Client: A leucine on a loop of my target, a Rap1a immunity protein domain-containing protein, sits between two helices of my 63-residue minibinder.

The target is: MRRGSICLPLAALFAAAMSSPASAASGDMTVATFLSKYDALLKKGLFALGSADAKLLKAEGEAAGEAYSARLRADKAAGRAPHSCPPPRGRLSQNEFIRGVQQYPSASRGQVTLKMAVADLMRKKFPC

The starting binder is: MKEDFKKMSKKEREDFIADLLFLIIFVGAFPNGAKEERLEKFEIVKDDVSEEQVKIAEDFMKN

Predicted structure:
Amino acid sequence: MRRGSICLPLAALFAAAMSSPASAASGDMTVATFLSKYDALLKKGLFALGSADAKLLKAEGEAAGEAYSARLRADKAAGRAPHSCPPPRGRLSQNEFIRGVQQYPSASRGQVTLKMAVADLMRKKFPC
Amino acid sequence: MKEDFKKMSKKEREDFIADLLFLIIFVGAFPNGAKEERLEKFEIVKDDVSEEQVKIAEDFMKN
Repeated sequence: MRRGSICLPLAALFAAAMSSPASAASGDMTVATFLSKYDALLKKGLFALGSADAKLLKAEGEAAGEAYSARLRADKAAGRAPHSCPPPRGRLSQNEFIRGVQQYPSASRGQVTLKMAVADLMRKKFPC
Repeated sequence: MKEDFKKMSKKEREDFIADLLFLIIFVGAFPNGAKEERLEKFEIVKDDVSEEQVKIAEDFMKN
């Protein structure tokens, strides 16, 4: 009987997730993962801020925001036109970000990172 | 204002807290534009949530 061998691939997927460099804050979290975790946090109110997911979303958001800021600095240093033109206090509101990422079709949300979403939404909100 | 928060419906209060959670979690994604708004909104909510919730939020904002 050879049915037991099929279960090993599922265990390998679990081990691969444990070793992923994506566990370090990268800004590469997908919109699908972000919306799932954010919706769960909203149900907890301020208690959510004590959870590992709140820290993870904070770190991923900061990495995505820093990557976008670095992009704007690099374009300026190279003499290229800036991707967007935010004022010094320019940010997305909760509604703007959440509604913006919800506009991605559900089937594509696993392929859009927070980095991509921040860039898209910043350009829409703060055109040059 | 604090009086405006207490007069809000349950849904409006939930939306206010959701906006505050976004500001607390994501203020670092864009440099400092939301820091003052975050603190102002947190002060509005403080009297209507538990001391444990206040401590959790304050500890999160330190990191």

What surrounds that leucine?

Consultant: That is target Leu49, part of a hydrophobic patch with Leu46 and Phe47. It meets Leu21, Ile24 and Ile25 from binder helix 2, and Ile56 and Phe60 from helix 4. Helix 2 also reaches target Phe34, Tyr38 and Gln94. All structures and binding effects here are computed, and none has been tested experimentally.

Client: The first round changes binder Gly28 to Asp and Leu39 to Lys. Which binds more tightly, the variant or the starting design?

Consultant: The variant, by prediction, so it becomes the baseline, our best design so far. On helix 2, Gly28 only grazes target Glu62, whereas Asp28 forms a salt bridge with target Lys58, despite lying against the like-charged Glu62. Binder Asp19 also gains a salt bridge to target Arg91 and a hydrogen bond to the target's Gln94 backbone. Position 39, on helix 3, has no lasting contact either way. Asp28 seems the likelier contributor, but the mutations are not separated.

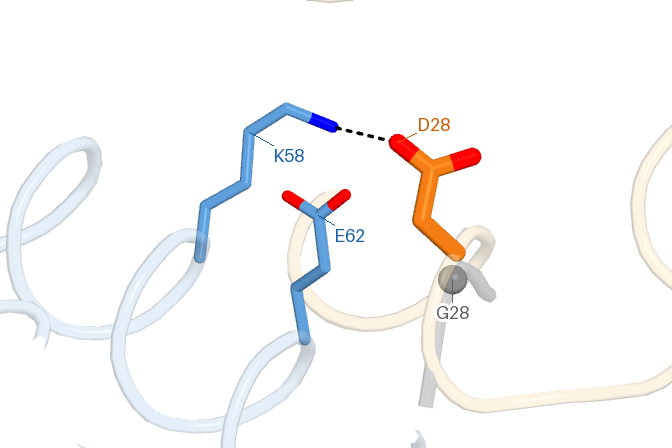
Binder Gly28 to Asp beside target Lys58 and Glu62, with the old side chain gray, the new one orange and target residues blue. Here and below, any dashes link polar atoms that lie close in one sampled model; a bond that most other predictions lack is treated as absent in the text.

Client: Consider binder Phe22 to Asp with Phe30 to Leu. Does that raise, lower or preserve binding?

Consultant: It lowers predicted binding. Phe22, on helix 2, lies against target Tyr38, Ser93, Gln94 and Phe97. Asp22 hydrogen-bonds to Tyr38 but gives up Ser93 and Phe97. In the following loop, Leu30 scarcely reaches target Arg91, where Phe30 rests. The binder shifts and loses its Asp19 links. Lost aromatic surface at either position could be responsible.

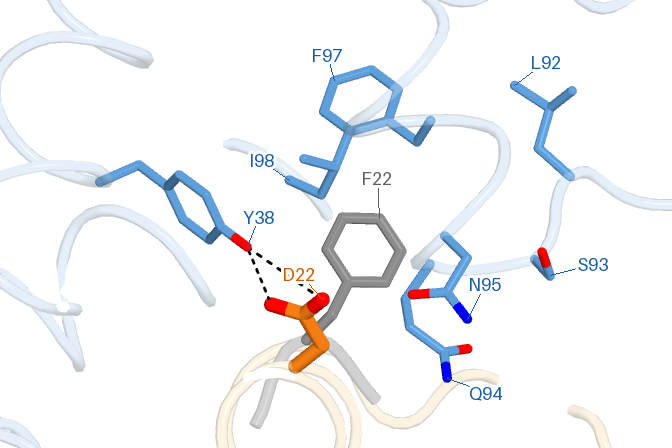
Binder Phe22 to Asp, with target residues including Tyr38, Gln94 and Phe97.

Client: Tighter or looser after binder Lys35 to Glu?

Consultant: Looser, in the model. Neither side chain at this helix 3 position holds a target contact, so direct contacts do not explain it. Elsewhere, the Asp19 links disappear and binder Phe22 leaves target Ser93, which may reflect an indirect effect of reversing the charge.

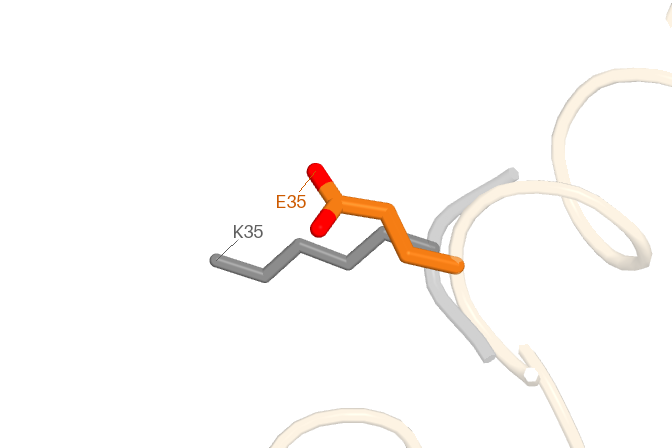
Binder Lys35 to Glu, with the old binder overlaid on the new pose and no target residue near enough to draw.

Client: My colleague thinks binder Ala18 to Glu binds more poorly than the baseline. Is that true?

Consultant: Yes, the prediction agrees. Ala18, on helix 2, lightly brushes target Tyr38, Leu42 and Gln94. Glu18 rests against Leu42, and neighboring binder Asp19 loses its links. A long, charged side chain beside a leucine is probably poor compensation.

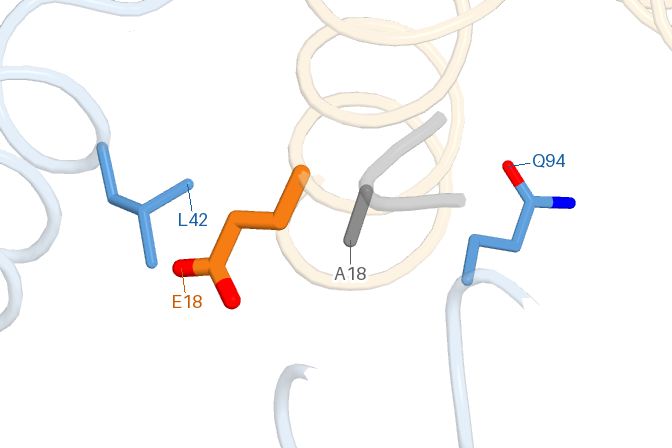
Binder Ala18 to Glu near target Leu42 and Gln94.

Client: What's the likely effect of binder Phe26 to Tyr with Phe60 to Asp?

Consultant: A large predicted loss, with no reliable placement of the binder. In the baseline, Phe26 on helix 2 meets target Phe34, Tyr38, Leu57 and Gly61, while Phe60 covers target Leu49, Ala54, Lys55 and Lys58. Both mutations bring polar groups to largely nonpolar packing, so either could hurt.

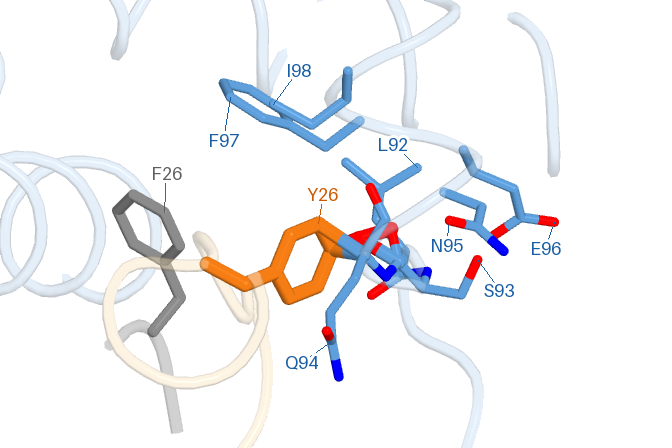
Binder Phe26 to Tyr, with the target stretch from Leu92 to Ile98.

Client: Compare binder Phe26 to Leu alone with the baseline. Which binds more tightly?

Consultant: The Leu26 variant, by a wide predicted margin, and it becomes the baseline. Of the ring's target partners, leucine keeps only Phe34. Meanwhile binder Phe30 gains target Met122, and binder Ile25 leaves target Lys58. My inference is that a smaller hydrophobic side chain lets the helix and adjoining loop settle better, even though it touches less itself.

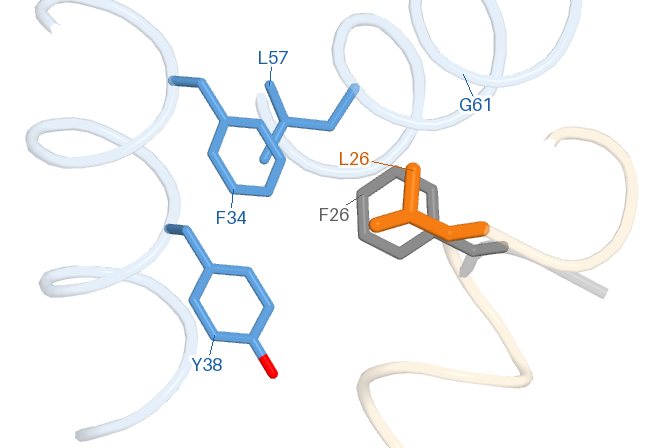
Binder Phe26 to Leu among target Phe34, Tyr38, Leu57 and Gly61.

Client: Take binder Glu52 to Asp. Is binding raised, lowered or preserved?

Consultant: Lowered, according to the model. Both side chains lie against target Phe47 from helix 4, and the charge is the same. The shorter aspartate may cover the ring less well, but the contacts show no clear cause.

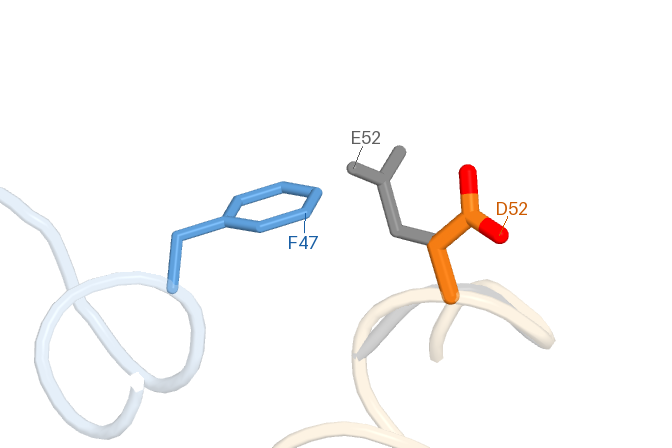
Binder Glu52 to Asp beside target Phe47.

Client: Tighter or looser with binder Glu37 to Lys and Ala57 to Gln?

Consultant: Much looser, the prediction says, and no dependable complex emerges. Glu37, on helix 3, forms a salt bridge with target Arg91, which lysine would be expected to repel. Ala57, on helix 4, just reaches target Leu49, where glutamine adds polar bulk. This round cannot divide the blame.

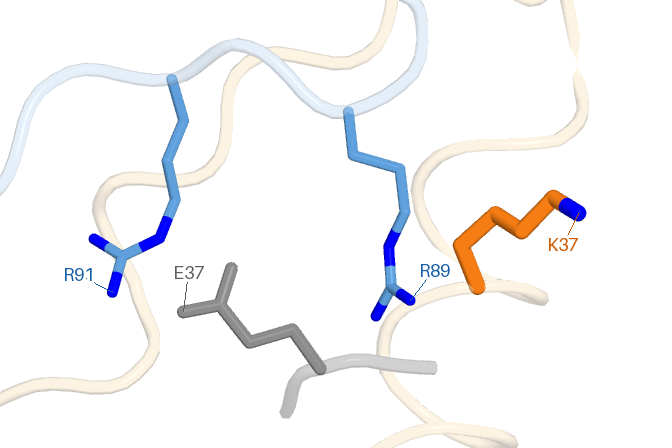
Binder Glu37 to Lys near target Arg89 and Arg91, with the variant overlaid on the earlier pose.

Client: My colleague expects binder Phe60 to Met to weaken binding. What is your opinion?

Consultant: Your colleague matches the prediction. Met60 keeps the same target partners, Leu49, Ala54, Lys55 and Lys58, although binder Leu21 loses target Gly45. A broad, rigid ring plausibly covers this surface better than a flexible chain does.

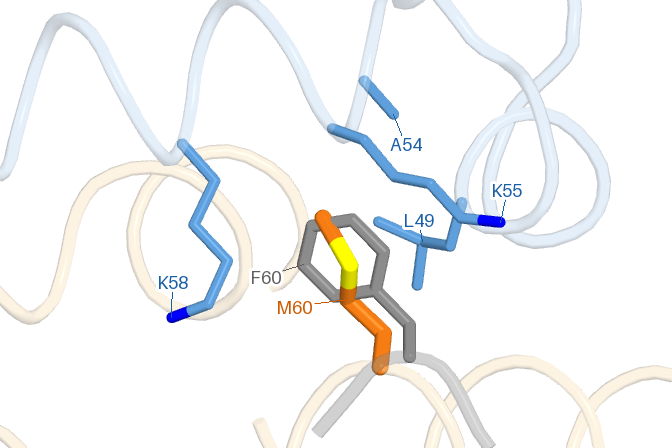
Binder Phe60 to Met with target Leu49, Ala54, Lys55 and Lys58.

Client: What should I expect from binder Leu26 to Tyr with Asp28 to Asn?

Consultant: A large loss in computed binding. Tyr26 touches target Phe34, Leu57 and Lys58 and hydrogen-bonds to the Leu57 backbone. Asn28 trades the salt bridge with target Lys58 for a hydrogen bond to target Glu62, and the binder's Asp19 links vanish. The new hydrogen bonds apparently cannot offset the renewed bulk, the lost charge, or both.

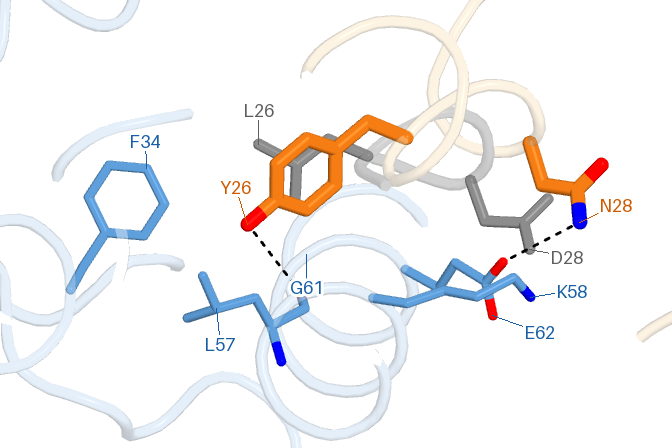
Binder Leu26 to Tyr and Asp28 to Asn, with target Phe34, Leu57, Lys58, Gly61 and Glu62.

Client: Between binder Ile25 to Gln and the baseline, which holds the target more tightly?

Consultant: The baseline is predicted to, by far. Ile25 nestles against target Leu49 and Leu57, while the glutamine variant cannot be placed with confidence. An amide between those leucines would probably shed water without finding good hydrogen-bond partners.

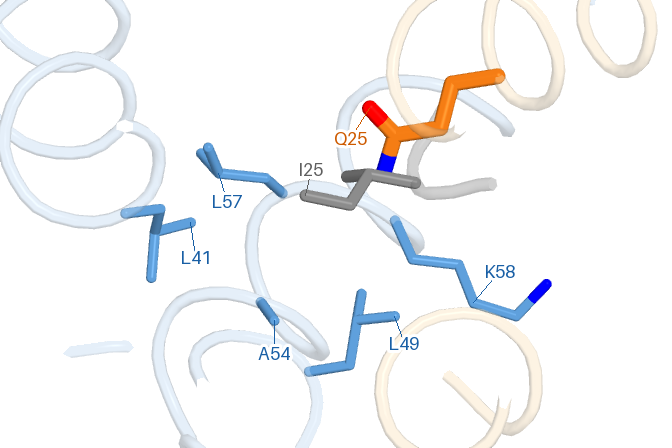
Binder Ile25 to Gln, overlaid on the earlier pose, with target residues including Leu49 and Leu57.

Client: Consider binder Phe22 to Leu with Ser50 to Asp. Does binding rise, fall or hold?

Consultant: It falls sharply in the model. Leu22 keeps target Tyr38 and Gln94 but swaps Ser93 and Phe97 for Asn95 and Ile98, as the binder moves and its Asp19 links break. Loop position 50 only skims target Phe47 before and after. That points toward the missing ring, without isolating it.

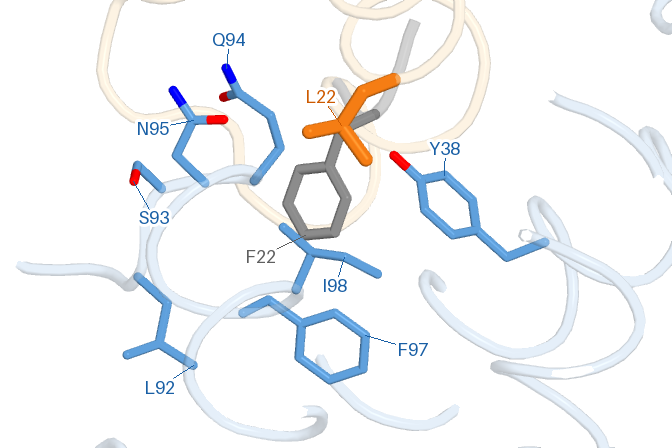
Binder Phe22 to Leu, with target residues including Tyr38, Gln94, Asn95, Phe97 and Ile98.

Client: Tighter or looser after binder Phe22 to Met and Leu23 to Thr?

Consultant: Far looser, by prediction. Met22 retains only target Tyr38. Next along helix 2, Thr23 gains a hydrogen bond to target Gln94 but lacks Leu23's contact with target Arg91. Again the binder shifts and loses its Asp19 links. Phe22 may help set the orientation, though each replacement comes with a second mutation.

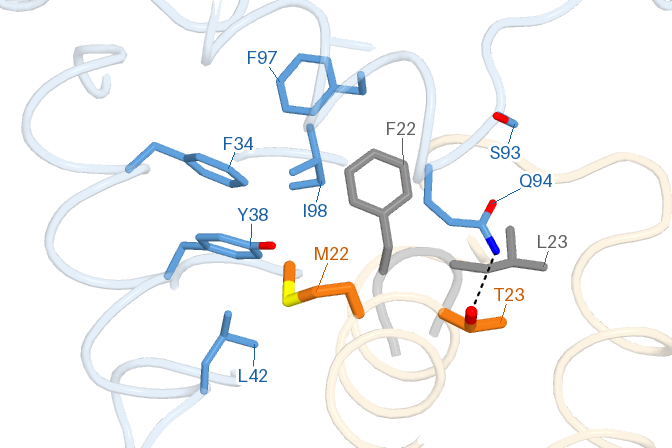
Binder Phe22 to Met and Leu23 to Thr, with target residues including Tyr38, Gln94 and Phe97.

Client: Is my colleague justified in thinking that binder Ile25 to Val binds less well than the baseline?

Consultant: Yes, weaker binding is predicted. Valine, one carbon smaller, still touches target Leu57 but no longer Leu49, and binder Leu21 loses target Leu46. The penalty is milder than with glutamine, suggesting that this position needs both nonpolar character and reach.

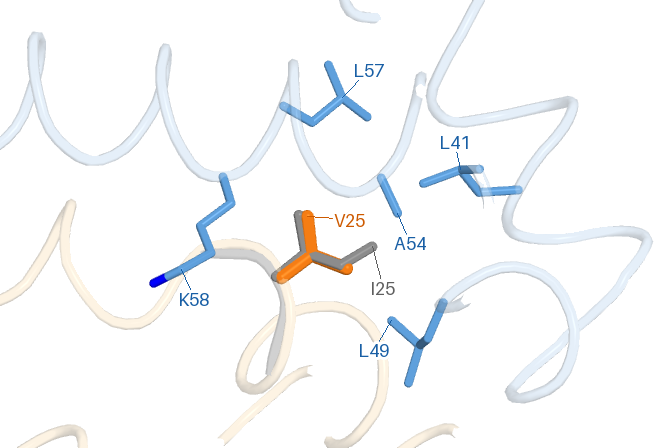
Binder Ile25 to Val among target Leu41, Leu49, Ala54, Leu57 and Lys58.

Client: What's the likely effect of binder Phe30 to Met with Pro31 to Tyr?

Consultant: A steep predicted drop, leaving the bound arrangement uncertain. In the baseline, both loop residues touch target Met122, and Phe30 also meets target Arg91 and Leu92. Removing the phenyl ring could spoil that packing, and replacing proline could loosen the loop.

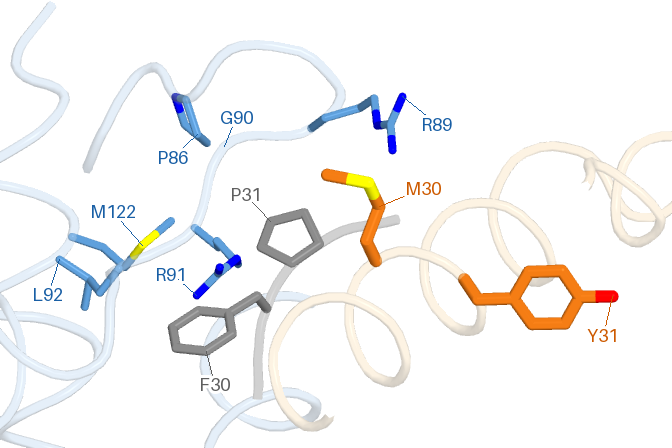
Binder Phe30 to Met and Pro31 to Tyr, overlaid on the earlier pose, with target residues including Arg91, Leu92 and Met122.

Client: Compare the baseline with binder Ile24 to Asp plus Ile56 to Leu. Which binds more tightly?

Consultant: The baseline, by a large computed margin; the variant has no convincing bound position. Both isoleucines contact target Leu49, and Ile56 also meets target Phe47. A charge against this hydrophobic patch is the more obvious suspect, but leucine's different branching may matter too.

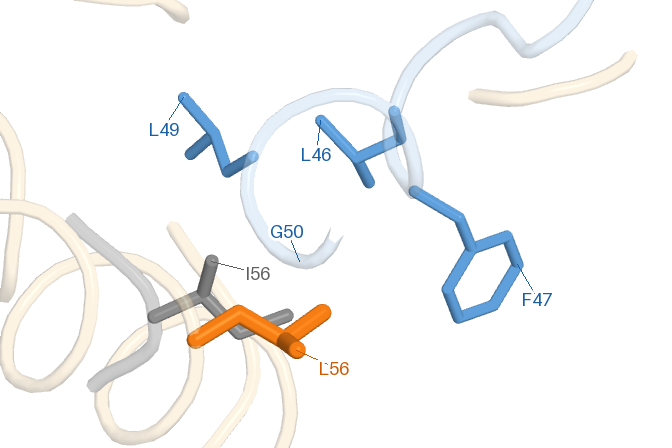
Binder Ile56 to Leu with target Leu46, Phe47, Leu49 and Gly50.

Client: Which design comes out best overall?

Consultant: The one carrying Phe26 to Leu, Gly28 to Asp and Leu39 to Lys. It is predicted to bind far better than the start, with a confidently modeled interface.

Its sequence is: MKEDFKKMSKKEREDFIADLLFLIILVDAFPNGAKEERKEKFEIVKDDVSEEQVKIAEDFMKN

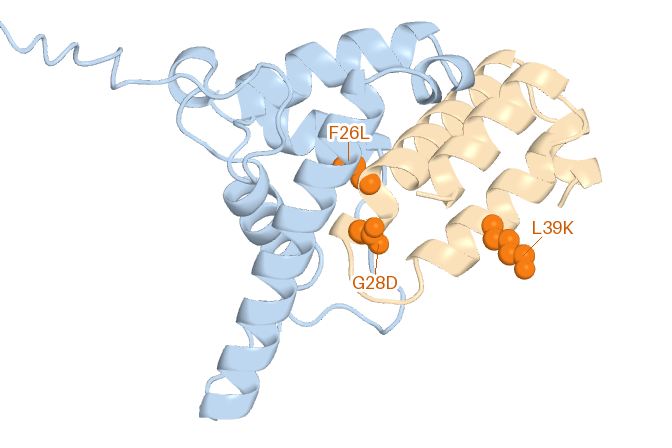
The whole final complex, with the target pale blue, the binder pale orange and side chains that differ from the start as orange spheres.

Client: So what does this target want from a binder?

Consultant: The predictions favor hydrophobic cover around target Leu49, supplied by binder Leu21, Ile24, Ile25, Ile56 and Phe60. Single mutations give the clearest preferences: isoleucine at 25, leucine over phenylalanine at 26, phenylalanine over methionine at 60, and glutamate over aspartate at 52. Paired mutations suggest, less firmly, keeping binder Phe22 against target Tyr38 and Phe97, and binder Phe30 and Pro31 against target Met122.

Around that core, the favored design pairs binder acids with target bases: Asp28 with Lys58, Asp19 and Glu37 with Arg91, and Glu40 with Arg89. Acid does not help everywhere, since glutamate at binder 18 or 35 fares worse. The models argue against polar side chains in the hydrophobic core, aromatic bulk at 26, and changes that pull binder Asp19 away from target Arg91 and Gln94.